# Reading a Binding Site: An Antibody Fv Against Immunity Protein 51

The target is Immunity protein 51 from Actinomycetes, shown here as a sequence that may be only one domain of the protein. Immunity proteins are generally known for protecting bacteria against toxins.

Target sequence: MDGVEVAEIAPGEYSLSLAAGTTDVDDVISELGHEPNGYFWEGIVELLVRSEAPTLEGRFSSDPEAGAFYATSTDRNALDDLAVLLHAVAADGHRLRRLVKFAEANGFEFDD

The site combines helix residues (Tyr39, Glu42, Val45, Glu46, Val49, Arg50, Asn106), a strand running from Ser61 to Glu65, and loop residues including Glu57, Phe60, Ala66, Gly107, Phe108, Glu109, Asp111 and Asp112. Acids are plentiful, and Arg50 is a positive spot among them.

The binder is an antibody Fv with a heavy chain (HC) and a light chain (LC). Its residues always carry the label HC or LC; residues without one belong to the target. Numbering is sequential along each chain, not a standard antibody scheme.

Starting design: VH: EVQLVESGGGLIQPGGSLRLSCAASGFLLQFARMSWVRQAPGKGLEWVSVIKVLGQTYYADSVKGRFTISRDNSKNTLYLQMSSLRAEDTAVYYCARGRRARFEYWGQGTMVTVSS VL: DIQMTQSPFTLSASVGDRVTITCRASQSNSEYFNWYQQKPGKAPKLLIYAVDNLHSGVPSRFSGSESGTDFTLTISSLQPEDFATYYCQQEHRHRFTFGQGTKVEIK

The two are predicted to dock like this:
């Protein structure tokens, strides 16, 4: 696993986590002028949901930190679907670059 | 050029309802974190509410349960629905765009007066 | 919730004076602390972000610093355009808090 995990944290409650600094694309993030922290990954999640997975909108909550991104939900399937998208981005520097380019073209600003 | 223009303020009696609008131009509202911030006459700034890119909303305790922030991306417009209005809600209401920790762009505000 | 106590409430000063405004936060754990300037009848303007970074176009006479839970805005040599009200602000867990404001008046 490249740092993206989904776990049951209480009966019927699930958490997706991604620890900052644990992905194959960290050096690409830095090259693009961003910090590979939980706030950057929240931005990536927002872009993915808006541009590629609109059916995930409203199905989870996020609460990023400097050291990790977190999302929580009672809907395990929503977090599993999000994890698939995040795994793909976290392993693919070209896809990451395209998302950051999309952000710039649309006036999106990362909180990192 | 980023512009934010508030409207919908006015005089309302206590217990009444009012909806404020903020027309955005120069950017797509659907990709921005947007807030309402108010200022009572002669007083300081008070944050009211935020809506994040994916629709999560947060409210100041003073308005929670009475105010609802929303947006219509097709009209590039932010809203604040205010209900159960009180005299202490009297203020200029600003909409603001910015990063989660700071507000870089502000409208010029719209005045709401709650008075019997 | 983080509480912010800004002081002084009003400050009288002359052009050329060094001006210092302080905000005390109830928690020592603030990552994002900002200062705003507001002139009468106008919306606030961002002045300093992340404690000590000047926003674009802000003159270098403005500076910010922190010590523990105390945050300070300094104007090294007050200019006529600096007579305004100043607000500190920070964010914690998606909620934003402003200080009460400091009005800098001409002496």
């Amino acid at each position: 696993m490249d740092g993206v995990e989904v776990a049951e944290i209480a009966p019927g409650e699930y958490s997706l986590s991604l620890a900052a600094g644990t992905t194959d694309v960290d050096d690409v993030i830095s090259e693009l002028g961003h910090e590979p922290n939980g706030y950057f990954w929240e931005g990536i999640v927002e872009l993915l949901v808006r541009s590629e997975a609109p059916t995930l909108e409203g199905r989870f909550s996020s609460d990023p930190e400097a050291g990790a991104f977190y999302a929580t939900s009672t809907d395990r399937n929503a977090l599993d679907d999000l994890a698939v998208l995040l795994h793909a981005v976290a392993a693919d520097g070209h896809r990451l670059r395209r998302l950051v380019k999309f952000a710039e073209a649309n006036g999106f600003e990362f909180d990192d | 050029e980023v512009q934010l223009v508030e409207s919908g303020g006015g005089l309302i009696q206590p217990g009444g309802s009012l909806r404020l609008s903020c027309a955005a131009s120069g950017f797509l509202l659907q990709f921005a974190r947007m807030s309402w911030v108010r200022q009572a006459p002669g007083k300081g700034l008070e944050w009211v509410s935020v809506i994040k890119v994916l629709g999560q909303t947060y409210y100041a305790d003073s308005v929670k349960g009475r105010f609802t922030i929303s947006r219509d991306n097709s009209k590039n417009t932010l809203y604040l629905q205010m209900s159960s209005l009180r005299a202490e809600d009297t203020a200029v209401y600003y909409c603001a765009r910015g990063r989660r920790a700071r507000f870089e762009y502000w409208g010029q505000g719209t005045m709401v007066t709650v008075s019997s | 919730d983080i509480q912010m106590t800004q002081s002084p409430f009003t400050l009288s000063a002359s052009v050329g004076d060094r001006v210092t405004i302080t905000c005390r936060a109830s928690q020592s754990n603030s990552e994002y602390f900002n200062w705003y300037q507001q002139k009468p009848g106008k919306a606030p303007k961002l002045l300093i972000y992340a404690v000590d970074n000047l926003h674009s176009g802000v003159p270098s006479r403005f500076s910010g610093s922190e010590s523990g839970t105390d945050f300070t805005l300094t104007i090294s040599s007050l200019q006529p355009e600096d007579f305004a009200t100043y607000y500190c602000q920070q964010e914690h867990r998606h909620r934003f808090t402003f200080g009460q404001g400091t009005k800098v008046e001409i002496k």

All structures and outcomes here are computed rather than measured, so real binding could behave differently.

## 1. HC R100E

Q: HC Arg100 sits in CDR-H3, where it packs against Tyr39 and Asp111, and its backbone hydrogen-bonds to Asp111. What happens when the substitution R100E replaces this positive side chain with a negative one?

A: The variant ranks far lower than the starting design in the prediction, so the starting design remains the working design. The model offers no trustworthy placement for HC Glu100. A likely reason is charge: an acid here would face Asp111, another acid, where arginine offered attraction.

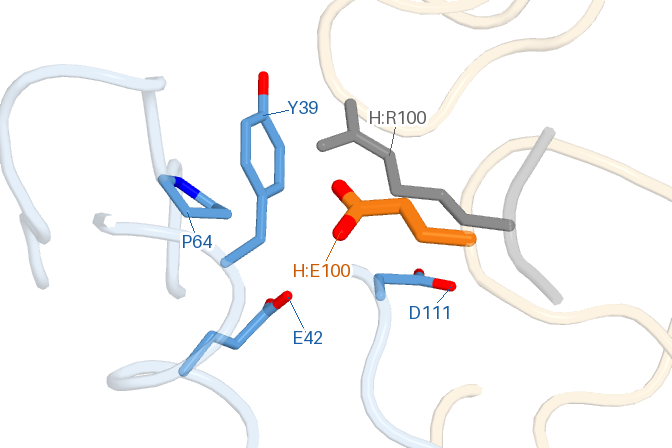
HC R100E in close-up, with the old side chain in gray, the new one in orange, and target residues Tyr39, Glu42, Pro64 and Asp111 in blue. Here and below, any dashes link polar atoms that lie close in one sampled model; the text goes by what most predictions agree on, which may be fewer bonds.

## 2. HC Q30E with LC H94N

Q: Two substitutions arrive together. HC Gln30, in CDR-H1, makes only slight contact with Arg50, and Q30E gives it a negative charge. LC His94, in CDR-L3, grazes Ser62 and Asp63, and H94N makes it a smaller amide. Does the pair help?

A: Together they are predicted to boost binding, and both are carried into the working design. The backbone of HC Glu30 now hydrogen-bonds to Arg50, while the side chain of LC Asn94 hydrogen-bonds to the backbone of Ser62. An acid near Arg50 and a polar group beside a serine both plausibly suit their surroundings, but the pair cannot be split into separate contributions.

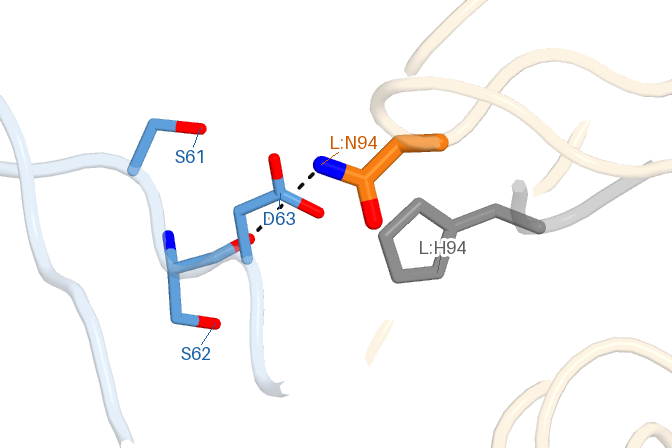
LC H94N in close-up, with target residues Ser61, Ser62 and Asp63.

## 3. HC V53D with LC E31Y

Q: HC Val53, in CDR-H2, packs on Glu46 and hydrogen-bonds to Arg50 through its backbone. LC Glu31, in CDR-L1, hydrogen-bonds to Tyr39 and to the backbone of Ala66, though it also lies near the like-charged Glu65. What do V53D and E31Y do in combination?

A: Binding is predicted to diminish greatly, and the working design stays unchanged. Neither new side chain receives a reliable placement. HC Asp53 would bring a negative charge towards Glu46, a probable source of repulsion, but this variant cannot say how much each substitution costs.

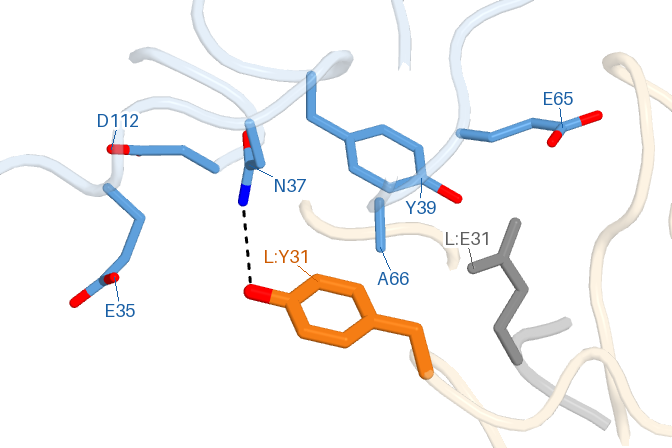
LC E31Y in close-up, with target residues Glu35, Asn37, Tyr39, Glu65, Ala66 and Asp112.

## 4. HC R33K

Q: HC Arg33, in CDR-H1, forms salt bridges with Glu42, Glu46 and Asp111 and also packs on Asp111. R33K keeps the positive charge but changes the group that carries it. Is arginine's broader reach worth more?

A: Lysine comes out ahead in the prediction, and R33K joins the working design. The model now shows a salt bridge to Asp111 alone. Fewer contacts accompany a better rank, so the contacts do not explain the gain; they show only that a positive charge still meets an acid.

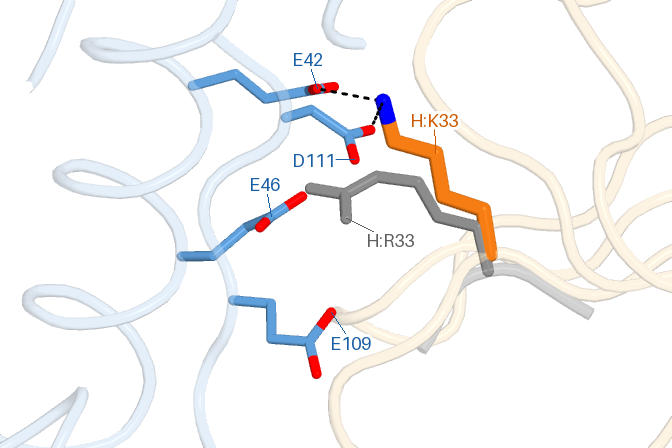
HC R33K in close-up, with target residues Glu42, Glu46, Glu109 and Asp111.

## 5. LC E31Q

Q: LC Glu31 packs on Glu65 and Ala66, and its side chain hydrogen-bonds to the backbone of Ala66. Its charge also sits close to that of Glu65. Does E31Q, which removes the charge at nearly constant size, relieve a problem?

A: The substitution is predicted to be deleterious, and the working design keeps its glutamate. LC Gln31 retains the hydrogen bond and the packing on Ala66 but no longer packs on Glu65. That lost packing may contribute, though the contacts do not show why a negative charge is preferred so near another.

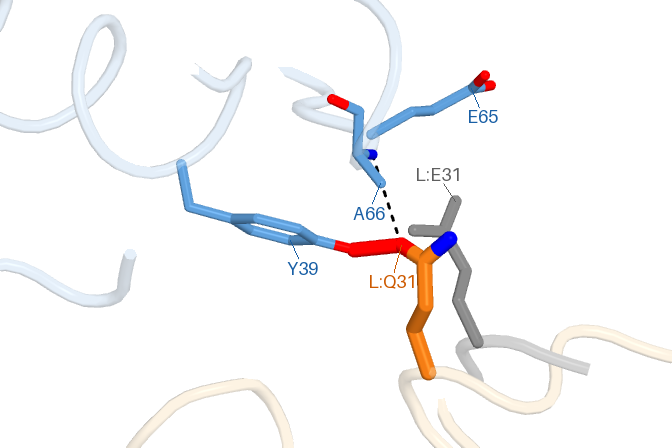
LC E31Q in close-up, with target residues Tyr39, Glu65 and Ala66.

## 6. HC K33H

Q: The working design has HC Lys33 in a salt bridge with Asp111. How does K33H fare, given that histidine is an aromatic ring and is often uncharged?

A: This variant ranks lower in the prediction, so lysine stays. HC His33 hydrogen-bonds to Glu46, but the salt bridge to Asp111 disappears, as does a hydrogen bond from HC Arg100 to the backbone of Asp112. Weaker positive charge in an acidic pocket is the likely reason.

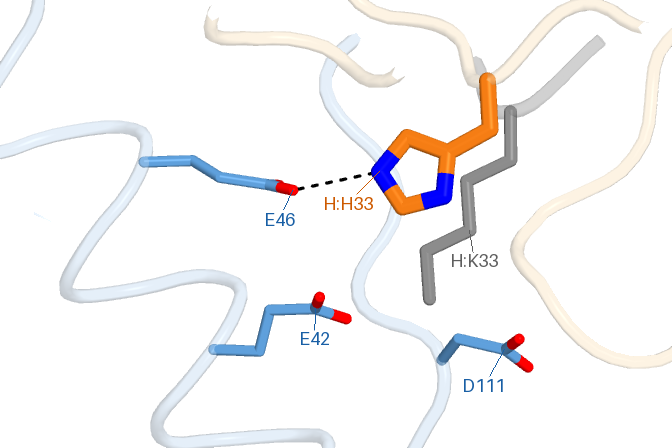
HC K33H in close-up, with target residues Glu42, Glu46 and Asp111.

## 7. HC R97S with LC E31Q

Q: HC Arg97, in CDR-H3, forms a salt bridge with Glu109. R97S replaces it with a short, neutral side chain, while E31Q returns at the light-chain position that packs on Glu65 and Ala66. What is the combined effect?

A: The pair falls far behind in the prediction, and neither substitution is kept. HC Ser97 has no lasting contact with the target, and LC Gln31 packs only on Ala66. Since E31Q alone already ranks lower, R97S probably adds to the damage by giving up the charge pairing with Glu109.

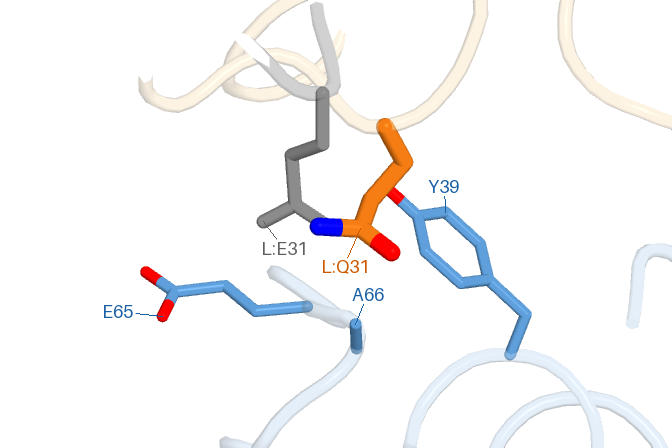
LC E31Q in close-up, with target residues Tyr39, Glu65 and Ala66.

## 8. HC G55N with HC Q56E

Q: Both positions lie in CDR-H2. HC Gly55 has no steady contact with the target, and HC Gln56 only brushes Phe60 and Ser62. Can G55N and Q56E make more of this edge?

A: The two substitutions are predicted to be beneficial together, and both enter the working design. HC Asn55 hydrogen-bonds to Glu57. HC Glu56 packs on Ser61 and hydrogen-bonds to Ser62, including its backbone. Backbone hydrogen bonds from HC Glu30 and HC Val53 to Arg50 are lost in the same model. New polar contacts with a polar edge are a reasonable explanation, with the credit shared.

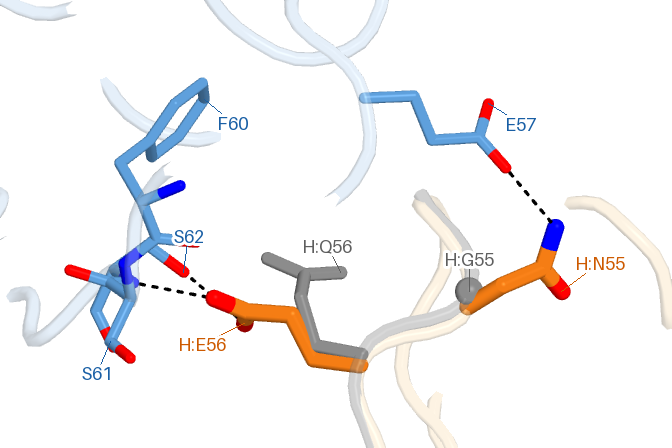
HC Q56E and HC G55N in close-up, with target residues Glu57, Phe60, Ser61 and Ser62.

## 9. LC E31D with LC H55D

Q: LC Glu31 still hydrogen-bonds to the backbone of Ala66 and packs on that residue, near Glu65. E31D shortens it but keeps the charge. LC His55, in CDR-L2, has no steady target contact before H55D. Does this pair shift the balance?

A: It is predicted to be neutral, and the working design carries on without it. LC Asp31 has only marginal contact with Ala66, and LC Asp55 remains without a steady contact. Preserving the negative charge at LC 31 may offset the lost contact, although the second substitution blurs that reading.

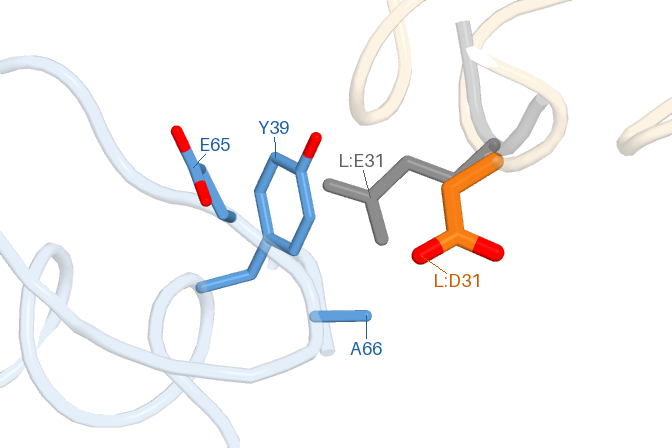
LC E31D in close-up, with target residues Tyr39, Glu65 and Ala66.

## 10. HC R97I with LC E31Y

Q: HC Arg97 holds its salt bridge with Glu109, and LC Glu31 holds its place beside Ala66 and Glu65. What if R97I makes the first greasy and E31Y makes the second aromatic?

A: Binding is predicted to diminish, and both original residues stay. HC Ile97 makes no steady contact with the target. LC Tyr31 does pack on Tyr39 and Ala66, yet this does not rescue the variant. The uncharged isoleucine cannot pair with Glu109, a likely part of the loss, but the two effects remain entangled.

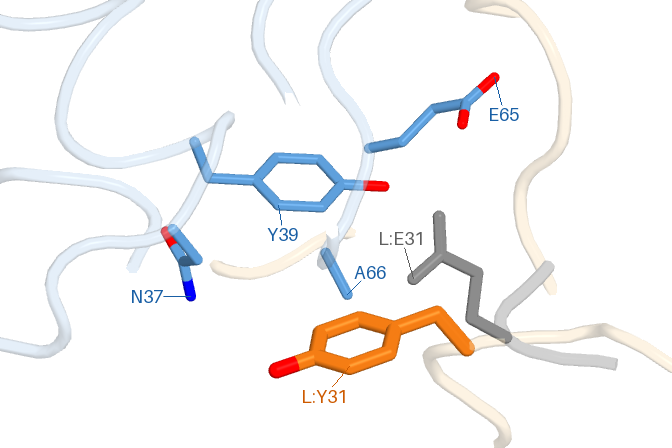
LC E31Y in close-up, with target residues Asn37, Tyr39, Glu65 and Ala66.

## 11. HC F31T with HC N55L

Q: HC Phe31, in CDR-H1, packs on Arg50, Gly107 and Phe108, while HC Asn55 hydrogen-bonds to Glu57. How do F31T, a much smaller side chain, and N55L, a nonpolar one, perform together?

A: The variant comes out far behind in the prediction, leaving the working design as it was. HC Thr31 packs only on Phe108, and HC Leu55 has just a faint contact with Glu57. Lost aromatic bulk and a lost hydrogen bond both fit the result; their shares are unknown.

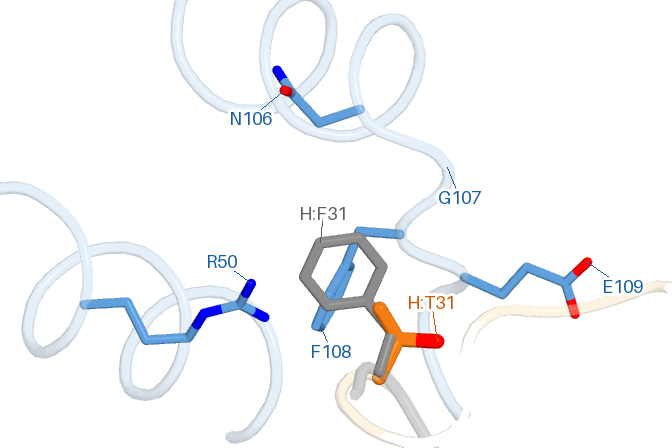
HC F31T in close-up, with target residues Arg50, Asn106, Gly107, Phe108 and Glu109.

## 12. HC L28F with HC F31L

Q: HC Leu28, also in CDR-H1, lightly touches Asn106 and Gly107, near the packing made by HC Phe31. If L28F adds a ring at one position and F31L removes one at the other, is the exchange even?

A: No: the pair is predicted to be deleterious and is not adopted. HC Phe28 makes only slight contact with Asn106, while HC Leu31 keeps Gly107 and Phe108 but loses Arg50. The flat aromatic ring probably suits position 31 better than leucine does, though the paired change prevents a firm conclusion.

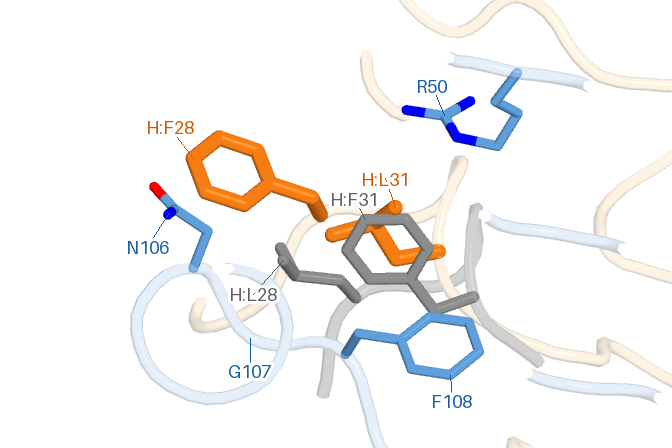
HC F31L and HC L28F in close-up, with target residues Arg50, Asn106, Gly107 and Phe108.

## 13. LC R93Q

Q: LC Arg93, in CDR-L3, has only a glancing contact with Asp63. Does R93Q, which gives up the positive charge, matter at such a lightly engaged position?

A: It does, with the variant ranking lower in the prediction and arginine retained. LC Gln93 actually packs on Asp63, so contact alone does not explain the drop. A plausible inference is that a positive charge near this acid helps even without close contact.

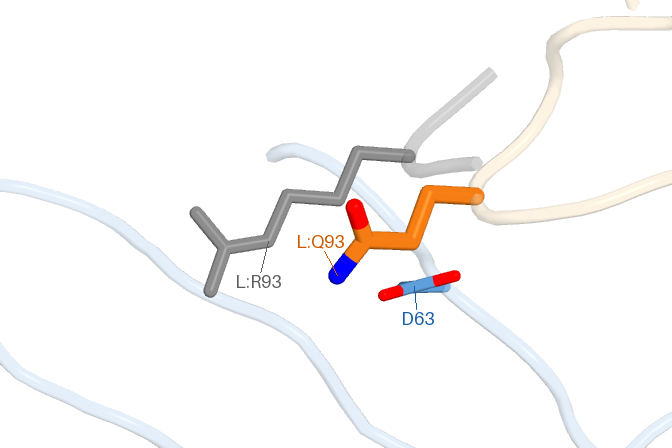
LC R93Q in close-up, with target residue Asp63.

## 14. HC R100H

Q: HC Arg100 packs on Tyr39 and Asp111, hydrogen-bonds to Asp111 through its backbone, and reaches the backbone of Asp112 with its side chain. Can the aromatic, often neutral histidine of R100H do the same work?

A: Binding is predicted to diminish, and the working design keeps arginine. HC His100 preserves these contacts and adds packing on Asp112 and a side-chain hydrogen bond to the backbone of Asp111. The listed contacts therefore do not account for the loss; weaker positive charge beside two aspartates is one possible cause.

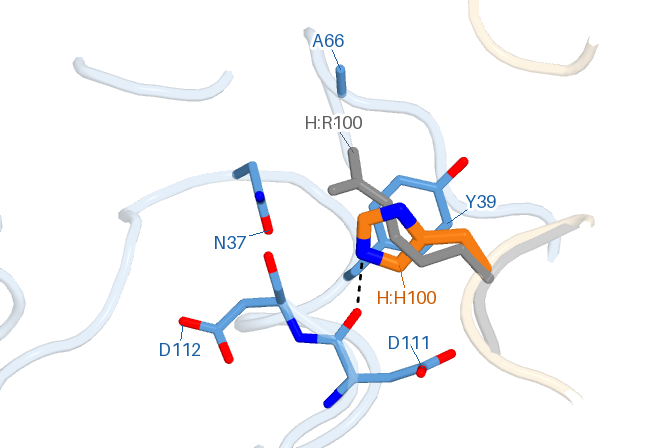
HC R100H in close-up, with target residues Asn37, Tyr39, Ala66, Asp111 and Asp112.

## 15. HC L28I with HC E30D

Q: HC Leu28 lightly touches Asn106 and Gly107, and HC Glu30 now forms a salt bridge with Arg50. What follows from two conservative substitutions, L28I and E30D?

A: The prediction places this variant level with the working design, which is left unchanged. HC Ile28 keeps the same light contacts. HC Asp30 keeps the salt bridge and adds a backbone hydrogen bond to Arg50. Similar chemistry at both positions is the simplest reading of the neutral outcome.

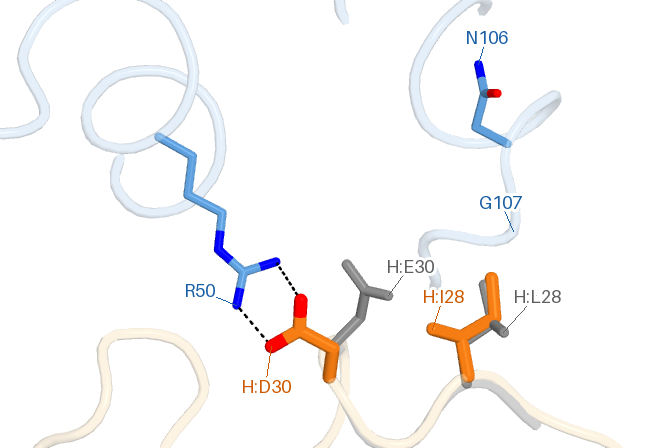
HC E30D and HC L28I in close-up, with target residues Arg50, Asn106 and Gly107.

## 16. HC F31Y with HC L54I

Q: HC Phe31 packs on Arg50, Gly107 and Phe108. HC Leu54, in CDR-H2, packs on Glu46, Val49 and Arg50. F31Y adds a hydroxyl and L54I alters the branching. Are such modest changes tolerated?

A: The pair ranks far lower in the prediction, and the working design stands. Yet HC Tyr31 keeps the earlier packing and adds Asn106, while HC Ile54 adds Phe60. The direct contacts do not explain the result, nor do they reveal which substitution is responsible.

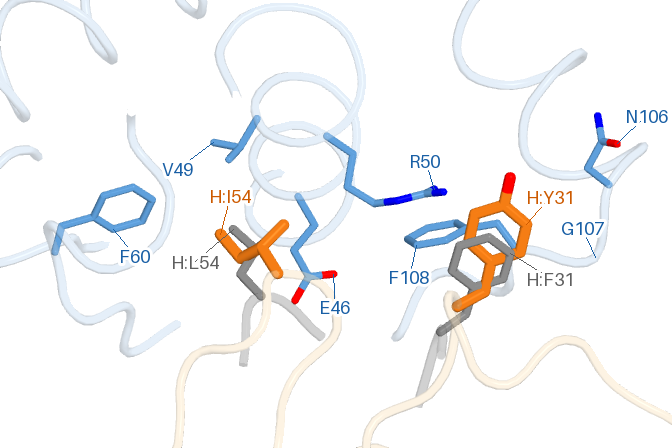
HC L54I and HC F31Y in close-up, with target residues Glu46, Val49, Arg50, Phe60, Asn106, Gly107 and Phe108.

## The overall best

The best design is the one carrying HC Q30E, R33K, G55N and Q56E with LC H94N. It ranks far higher than the starting design in the prediction, and its modelled interface is confident.

Final design: VH: EVQLVESGGGLIQPGGSLRLSCAASGFLLEFAKMSWVRQAPGKGLEWVSVIKVLNETYYADSVKGRFTISRDNSKNTLYLQMSSLRAEDTAVYYCARGRRARFEYWGQGTMVTVSS VL: DIQMTQSPFTLSASVGDRVTITCRASQSNSEYFNWYQQKPGKAPKLLIYAVDNLHSGVPSRFSGSESGTDFTLTISSLQPEDFATYYCQQEHRNRFTFGQGTKVEIK

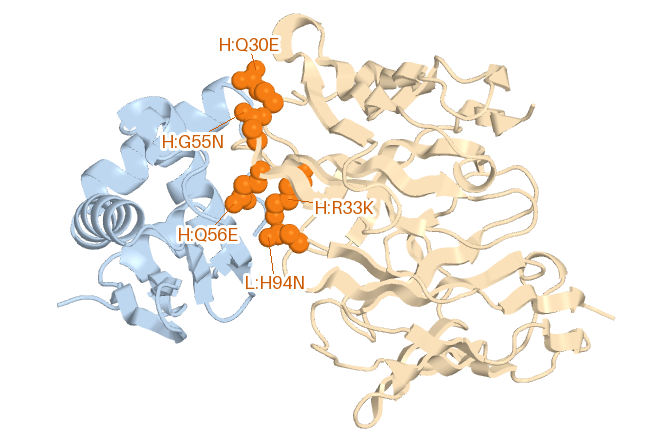
The whole final complex, with the target in pale blue, the binder in pale orange, and the side chains that differ from the start as orange spheres.

## What this target wants from a binder

The predictions favor positive side chains facing the target's acids. At HC 33, lysine outranks both arginine and histidine, near Glu42 and Asp111. At HC 100, arginine beats histidine and far outranks glutamate. Arginine also appears useful at HC 97, opposite Glu109, though its replacements were tested only alongside light-chain changes. At LC 93, arginine is preferred to glutamine near Asp63.

Around Arg50, the preference reverses: an acid at HC 30 fits well, and glutamate and aspartate look similar in the combinations tried. Nearby, phenylalanine at HC 31 is the safest choice. Threonine, leucine and tyrosine all appear in lower-ranked variants, each with a partner substitution. Keeping valine at HC 53 and leucine at HC 54 is also favored, with the same caution about paired changes.

Along the Glu57 to Ser62 edge, polar side chains that can hydrogen-bond are favored: asparagine at HC 55, glutamate at HC 56 and asparagine at LC 94.

LC 31 warns against applying charge rules blindly. Glutamate outranks glutamine there despite nearby Glu65, and aspartate is tolerated in a pair. The predictions advise against reversing charge beside Asp111, shrinking the ring at HC 31, or trusting contact counts alone.